# Fitting a helical minibinder to the strands of a bacterial cupin

How do you cover a surface where greasy side chains sit among charges and amides? That is the problem posed by this site on a bacterial cupin domain-containing protein. Its strands and loops mix phenylalanine and leucines with aspartates, glutamine and lysines, so a binder has to pack closely while offering partners to the polar groups it shields from water.

Target sequence: MKFRTQIYEVISWEQEIQNGINITKKIENAYAKEVCITMSKDSFMKDHKAPFDITIQVLKGSIDFGVLNQQILLKSLDSISLKANEIHNLLALEDSIVRLTLYKQDSLERVESVLKS

Starting binder, 68 residues: MSVRERFRRLSDNDRSLARYLARFFLRNGMGSAKTEHAAAILEAARSFLRRNFGVGVLSREEAEELLR

The predicted pose of the binder on its target:
């Protein structure tokens, strides 16, 4: 019989918010990708959509979240869930850290492509 | 330089933000904010508009032009 050592990695969502928007994959497992998006005050992610359902949570700061011709204020700890193909945008009203949860078959590259001018 | 010319020189992302802000101004009245949320958007908007258009708010005519 073999004994195995289990090592658990603690993932910190505390992250320096540099000017602009930065995207970092924090966790990937069998069902989801957990992505950190930092947004400096006044930065803007333009209209885009995801091919799968997503959840967005503000971990720090505040976001003006646009969807379906609505503007919804998301404050620290607030979450919103969107169905696939719902067009949305984000304006950072202060320096913000955003947790984005993606289905496992969605891609970080798709999210990064939103930032291209 | 006109509003339209300044708009043309923006990146795709900044053009999207300019159009978003134009819609905000038309919907909520120019330079007015009735909620904390709207006031925060106006603060972000003033910084963006000053940098890119040389103004603190858009006139109705200017906002409509960006959305044409």
């Amino acid at each position: 019989m073999k004994f195995r050592t289990q090592i658990y990695e603690v993932i910190s969502w505390e992250q320096e918010i540099q000017n602009g928007i930065n995207i970092t994959k924090k966790i990937e497992n069998a069902y989801a990708k957990e992505v950190c998006i930092t947004m400096s005050k006044d930065s803007f992610m333009k209209d885009h959509k995801a091919p799968f359902d997503i959840t967005i949570q503000v971990l720090k700061g505040s976001i003006d979240f646009g969807v379906l011709n609505q503007q919804i204020l998301l404050k620290s700890l607030d979450s919103i869930s969107l169905k696939a193909n719902e067009i949305h945008n984000l304006l950072a009203l202060e320096d913000s850290i955003v947790r984005l949860t993606l289905y496992k078959q969605d891609s970080l590259e798709r999210v990064e492509s939103v930032l291209k001018s | 330089m006109s509003v339209r010319e300044r708009f043309r020189r923006l990146s795709d992302n900044d053009r999207s933000l300019a159009r978003y802000l134009a819609r905000f101004f038309l919907r909520n009245g120019m330079g007015s904010a009735k909620t904390e949320h709207a006031a925060a958007i106006l603060e972000a908007a003033r910084s963006f508009l000053r940098r890119n258009f040389g103004v603190g708010v858009l006139s109705r005519e200017e906002a409509e032009e960006l959305l044409r």

All structures and binding effects described here are computed predictions, not experimental measurements. Each variant is made from the template, meaning the best design so far, and compared with it.

## Variant 1: A44→Q

Binder A44, on helix 3, rests against target L91. With glutamine here, predicted affinity decreases sharply. The complex cannot be modelled with confidence, so there are no new contacts to interpret, but the longer side chain may simply lack room.

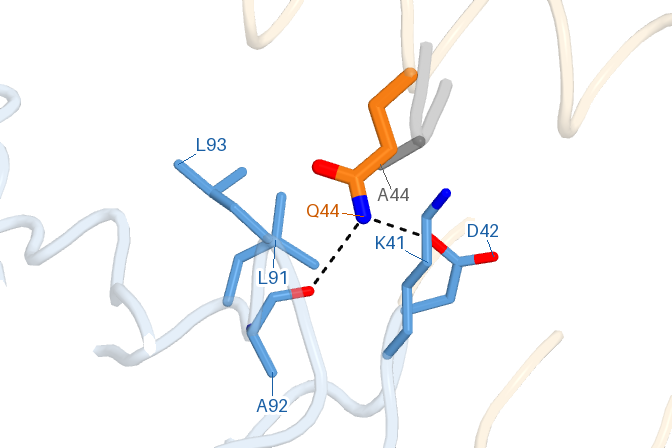
A44→Q, with the old side chain in gray, the new one in orange, and target K41, D42, L91, A92 and L93 in blue. The close-ups each come from a single predicted structure, whose polar contacts are dashed; the description keeps to bonds found in a majority of the models.

## Variant 2: F25→L

Binder F25, on helix 2, has no consistent contact with the target. Leucine is predicted to improve binding, and this variant becomes the template. L25 makes no lasting contact either, so the interface does not explain the gain.

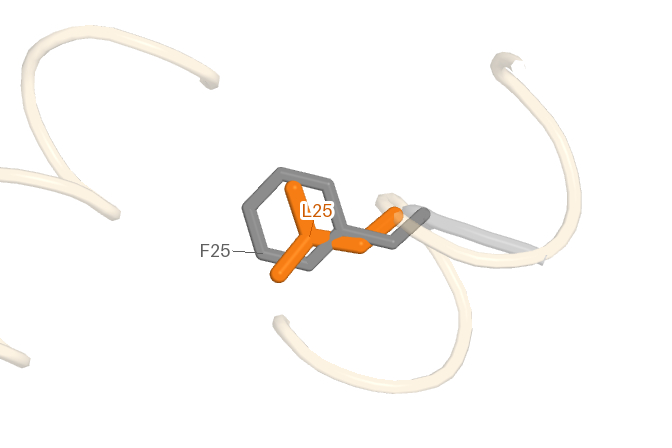
F25→L, with no target residue near enough to be drawn.

## Variant 3: H37→A

On binder helix 3, H37 hydrogen-bonds to target D64 and lies against D64, Q71, I72 and L73. Alanine is predicted to be strongly deleterious. A37 reaches only L73, and new contacts elsewhere, including a salt bridge from binder E36 to target K75, do not compensate. The histidine probably matters because it combines a polar partner for the aspartate with a ring that covers the neighboring strand.

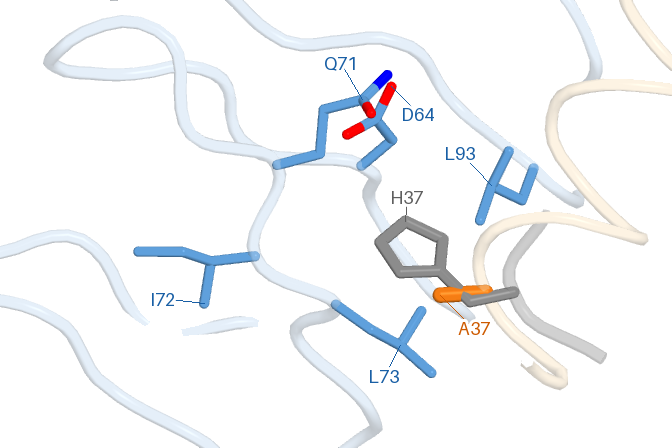
H37→A beside target D64, Q71, I72 and L73.

## Variant 4: I41→V

Binder I41, a turn further along helix 3, sits against target D64. The predicted effect of valine is positive, and the mutation joins F25→L in the template. V41 keeps the same contact with one carbon fewer, which may let the groups around D64 settle more comfortably.

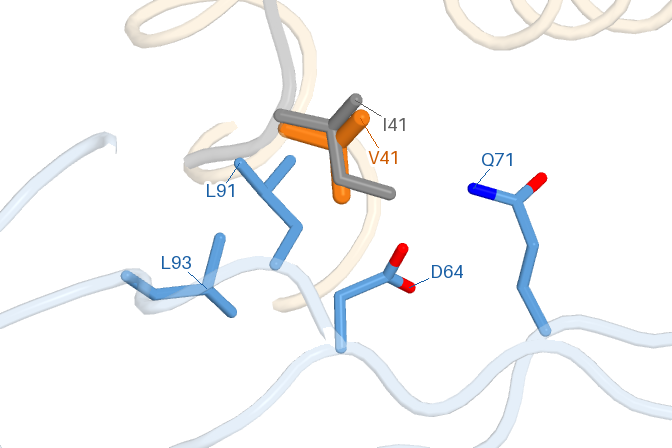
I41→V with target D64, Q71, L91 and L93.

## Variant 5: Y20→S and F24→Q

Both positions lie on binder helix 2. Y20 contacts target F44, D64, Q71 and N89, hydrogen-bonding to D64 and Q71, while F24 only grazes Q71. Together the mutations are predicted to impair binding severely.

S20 hardly reaches the target, although Q24 now hydrogen-bonds to D64 and leans on Q71. Losing the tyrosine's ring and hydroxyl is the obvious suspect, but this pair does not separate the two effects.

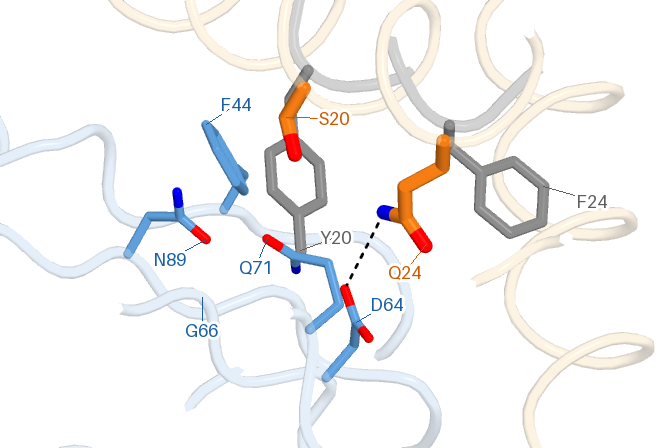
Y20→S and F24→Q facing target F44, D64, Q71 and N89.

## Variant 6: S16→E and H37→R

Binder S16, on helix 2, touches target K46, while binder H37 hydrogen-bonds to D64 and covers Q71, I72 and L73. Predicted affinity decreases greatly.

E16 gains a hydrogen bond to the backbone of target D47 but brings its negative charge close to that aspartate. R37 forms a salt bridge with D64 and gives up I72, and binder Y20 loses its packing against D64 and N89. Charge repulsion and poorer fit could both contribute.

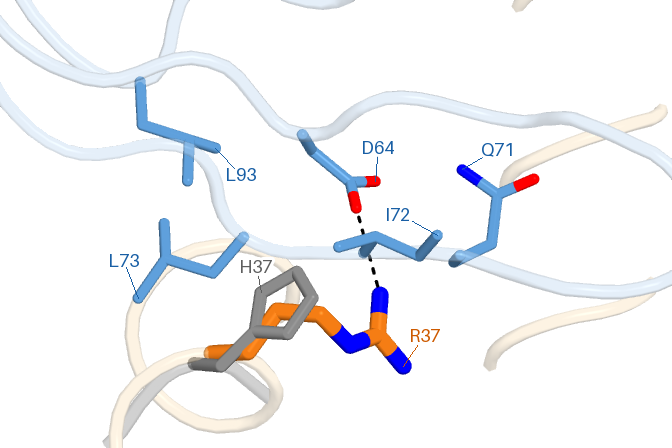
H37→R near target D64, Q71, I72 and L73.

## Variant 7: H37→R

Here binder H37, the hydrogen-bond partner of target D64, is mutated alone. Arginine is predicted to be highly damaging even without S16→E. The salt bridge to D64 forms again, but the I72 contact and Y20's packing against D64 and N89 again disappear. Complementary charge apparently cannot replace the fit of a compact ring.

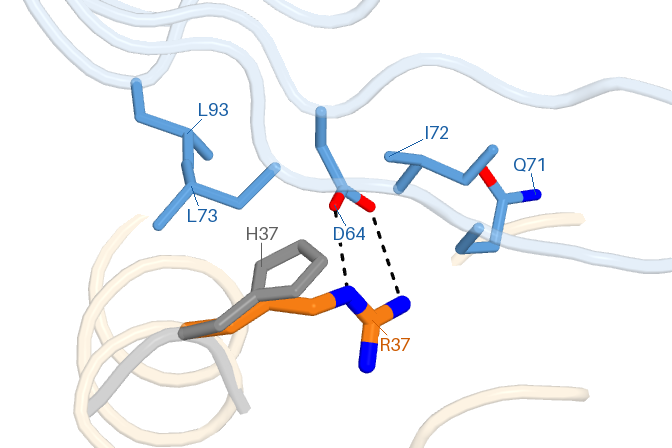
H37→R with target D64, Q71, I72, L73 and L93.

## Variant 8: H37→R and A40→R

This variant pairs the mutation of H37, opposite target D64, with one at binder A40, which touches target L93 from helix 3. The predicted effect is strongly negative.

R40 keeps the L93 contact, hydrogen-bonds to target S62 and forms a salt bridge with target E94, while R37 behaves as before. These additions fail to rescue H37→R, and the effect of A40→R alone remains unknown.

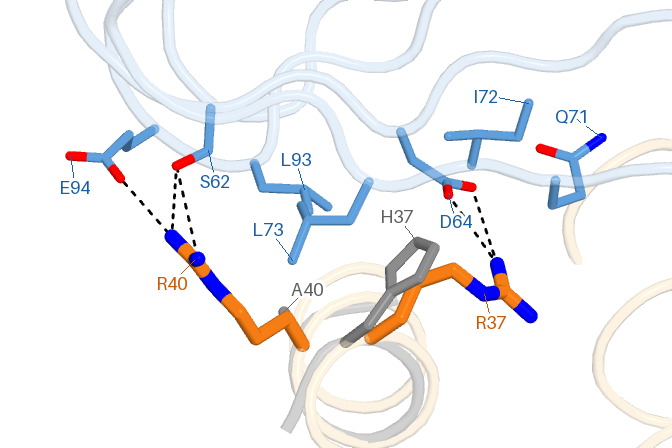
H37→R and A40→R among target residues including S62, D64, L93 and E94.

## Variant 9: D12→Y and R27→H

Toward opposite ends of binder helix 2, D12 touches target S117 and R27 hydrogen-bonds to target Q71. The pair is predicted to impair binding. Y12 keeps S117 and adds target K46, whereas H27 has no stable target contact. Histidine is probably too short to reach Q71, though either mutation could account for the decline.

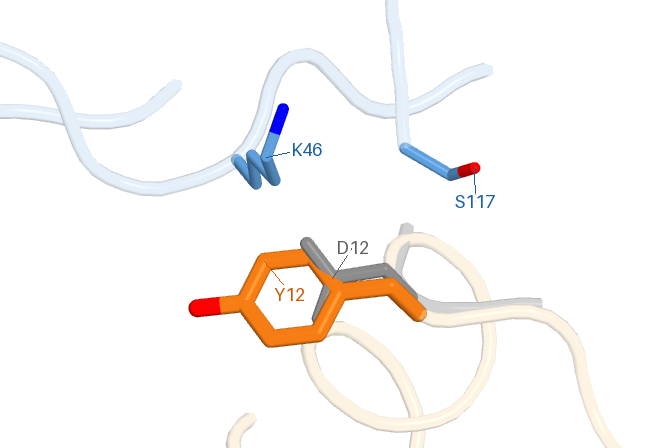
D12→Y beside target K46 and S117.

## Variant 10: S16→V

Binder S16 is a small polar residue lying against target K46. Valine brings a large decrease in predicted affinity. V16 touches target F44 as well as K46, but binder Y20 stops packing against D64 and N89. The branched side chain may gain its contact at the expense of the tyrosine a turn away.

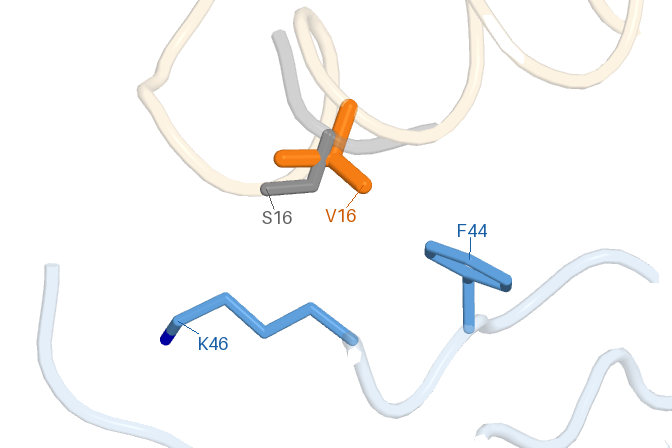
S16→V next to target F44 and K46.

## Variant 11: A44→Q

This mutation returns on the template carrying F25→L and I41→V, where binder A44 only brushes target D42 and L91. It is again predicted to be very damaging.

This time Q44 contacts target D42, L91 and L93, with hydrogen bonds to D42 and the A92 backbone. However, binder E43 loses its salt bridge to target K41, and binder S47 loses its hydrogen bond to D42. Glutamine seems to crowd a spot better suited to alanine.

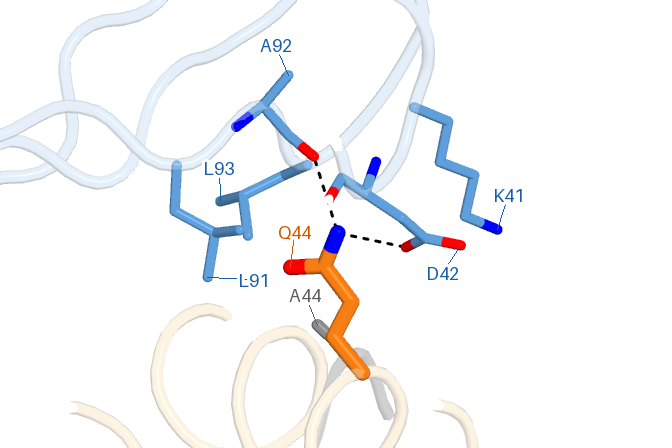
A44→Q amid target K41, D42, L91, A92 and L93.

## Variant 12: L17→I

Binder L17, on helix 2, makes a hydrophobic contact with target F44. Its isomer isoleucine is predicted to be severely deleterious. No reliable binding arrangement emerges, so any explanation is tentative, but branching next to the backbone may suit the helix or its packing poorly.

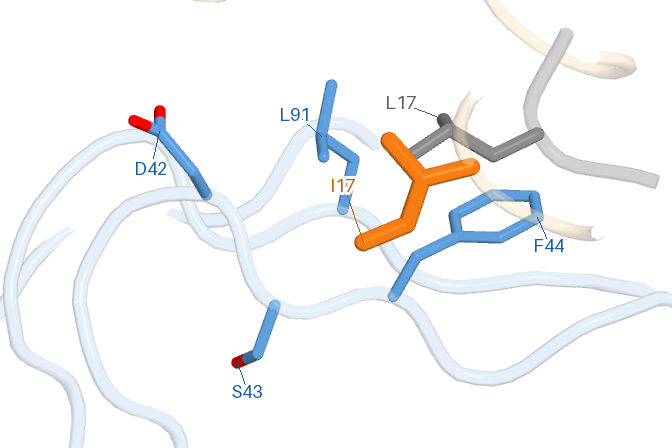
L17→I with target D42, S43, F44 and L91.

## Variant 13: R6→H and S47→R

Binder R6, on helix 1, has no persistent target contact, and S47, on helix 3, hydrogen-bonds to target D42. Predicted affinity increases, and both mutations enter the template.

R47 forms a salt bridge with D42, although it also approaches the positive charge of target K41, whose salt bridge to binder E43 is lost. H6 remains without a regular partner on the target. The new ion pair is a plausible source of the gain, but neither mutation is tested alone.

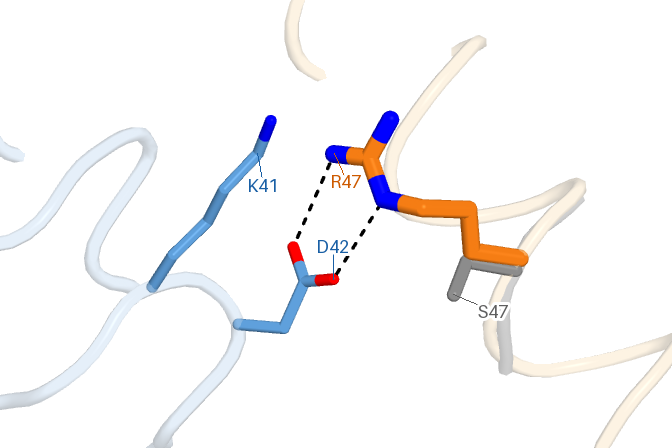
S47→R beside target K41 and D42.

## Variant 14: D12→H

Binder D12 lies against target S117. Histidine is predicted to be neutral, so the template keeps aspartate. H12 touches target K46 as well as S117, just as tyrosine does, suggesting that this extra contact is worth little.

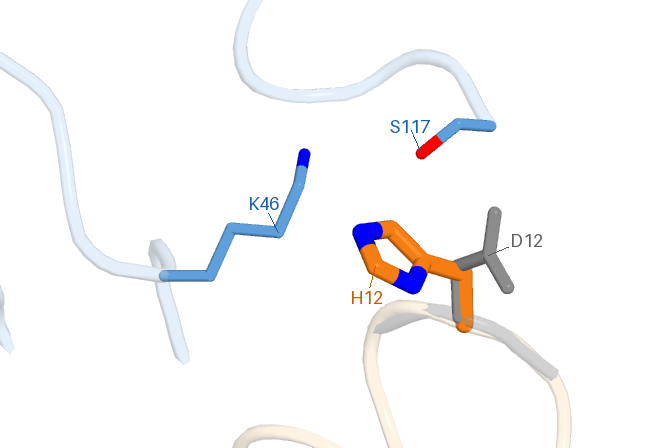
D12→H near target K46 and S117.

## Variant 15: L17→P

Binder L17 meets target F44 from within helix 2. The predicted effect of proline is heavily negative. P17 still touches F44, but binder N13 loses its hydrogen bond to the F44 backbone, and Y20 loses contact with target N89. Proline lacks a backbone NH and probably distorts the helix that positions both residues.

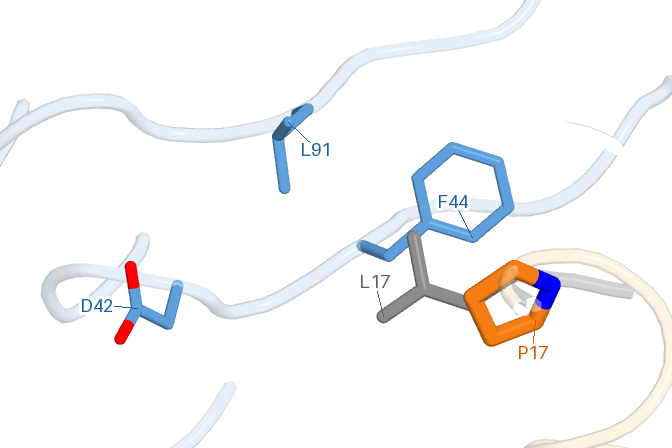
L17→P with target D42, F44 and L91.

## Variant 16: H37→R and R47→S

In the template, H37 hydrogen-bonds to target D64 and R47 pairs with target D42. Mutating both is predicted to impair binding greatly.

S47 returns to its hydrogen bond with D42, R37 again bridges to D64 without touching I72, and binder S16 loses target K46. Given variant 7, H37→R could explain the drop by itself, so this says little about position 47.

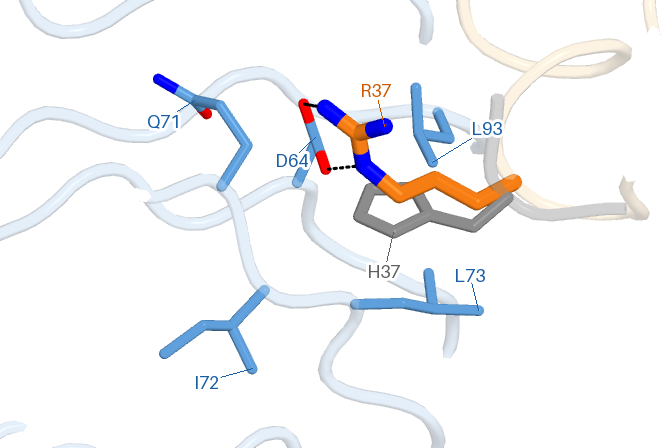
H37→R opposite target D64, Q71, I72 and L73.

## Variant 17: F24→E

Binder F24 makes only glancing contact with target Q71. With glutamate, predicted affinity decreases steeply. E24 touches Q71 just as lightly, while binder Y20 loses its packing against target N89. These small changes hardly explain so large an effect. The ring may support Y20, or an acid may be unwelcome near target D64.

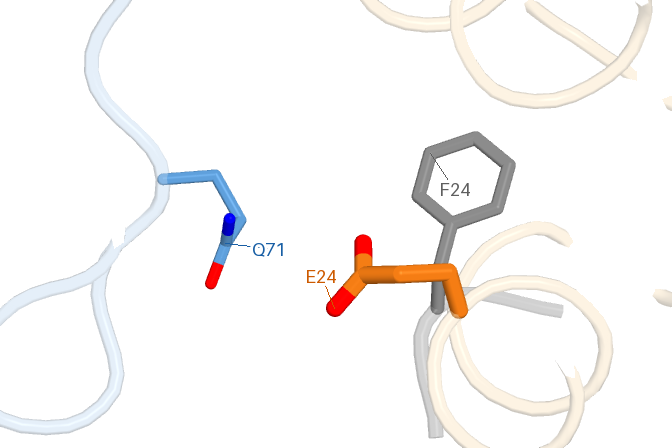
F24→E beside target Q71.

## The final design

The best design is variant 13, which carries R6→H, F25→L, I41→V and S47→R. Its predicted binding is far better than that of the starting design, and its interface is modelled with confidence.

Final sequence: MSVREHFRRLSDNDRSLARYLARFLLRNGMGSAKTEHAAAVLEAARRFLRRNFGVGVLSREEAEELLR

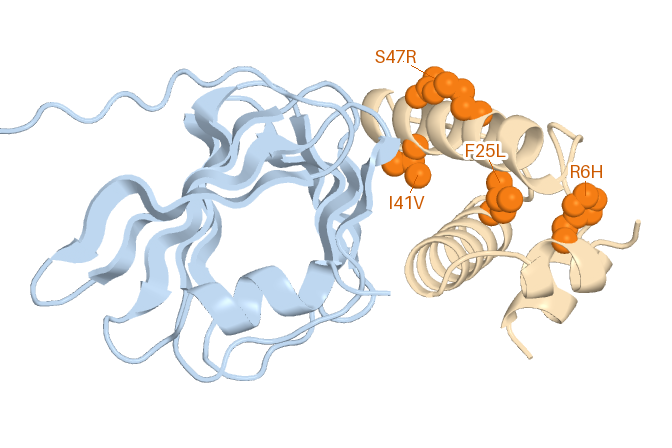
The final complex, with the target in pale blue, the binder in pale orange and the mutated side chains as orange spheres.

## What this target wants from a binder

The predictions favor an interface built around target D64 and Q71, using rings that both pack and hydrogen-bond. Binder Y20 bonds to both while covering target F44 and N89, and H37 bonds to D64 while covering Q71 through L73. The case for histidine is the clearest, since alanine and arginine are each tested alone. Nearby, the models prefer valine to isoleucine at binder position 41 and phenylalanine to glutamate at 24, and R27 supplies a long hydrogen-bond donor for Q71.

Around target F44 and K46, the predictions favor leucine at binder position 17 and a small serine at 16, with N13 bonding to the target backbone. On helix 3, alanine is preferred to glutamine at 44, and A40 rests against target L93. Arginine at 47, facing target D42, is favored in combination with H6. Away from the interface, leucine is preferred to phenylalanine at 25.

The models argue against proline or β-branching at 17, valine at 16, added bulk at 44 and arginine at 37. Be wary of a new salt bridge or hydrogen bond that displaces existing packing, because at this site such trades often lower predicted affinity.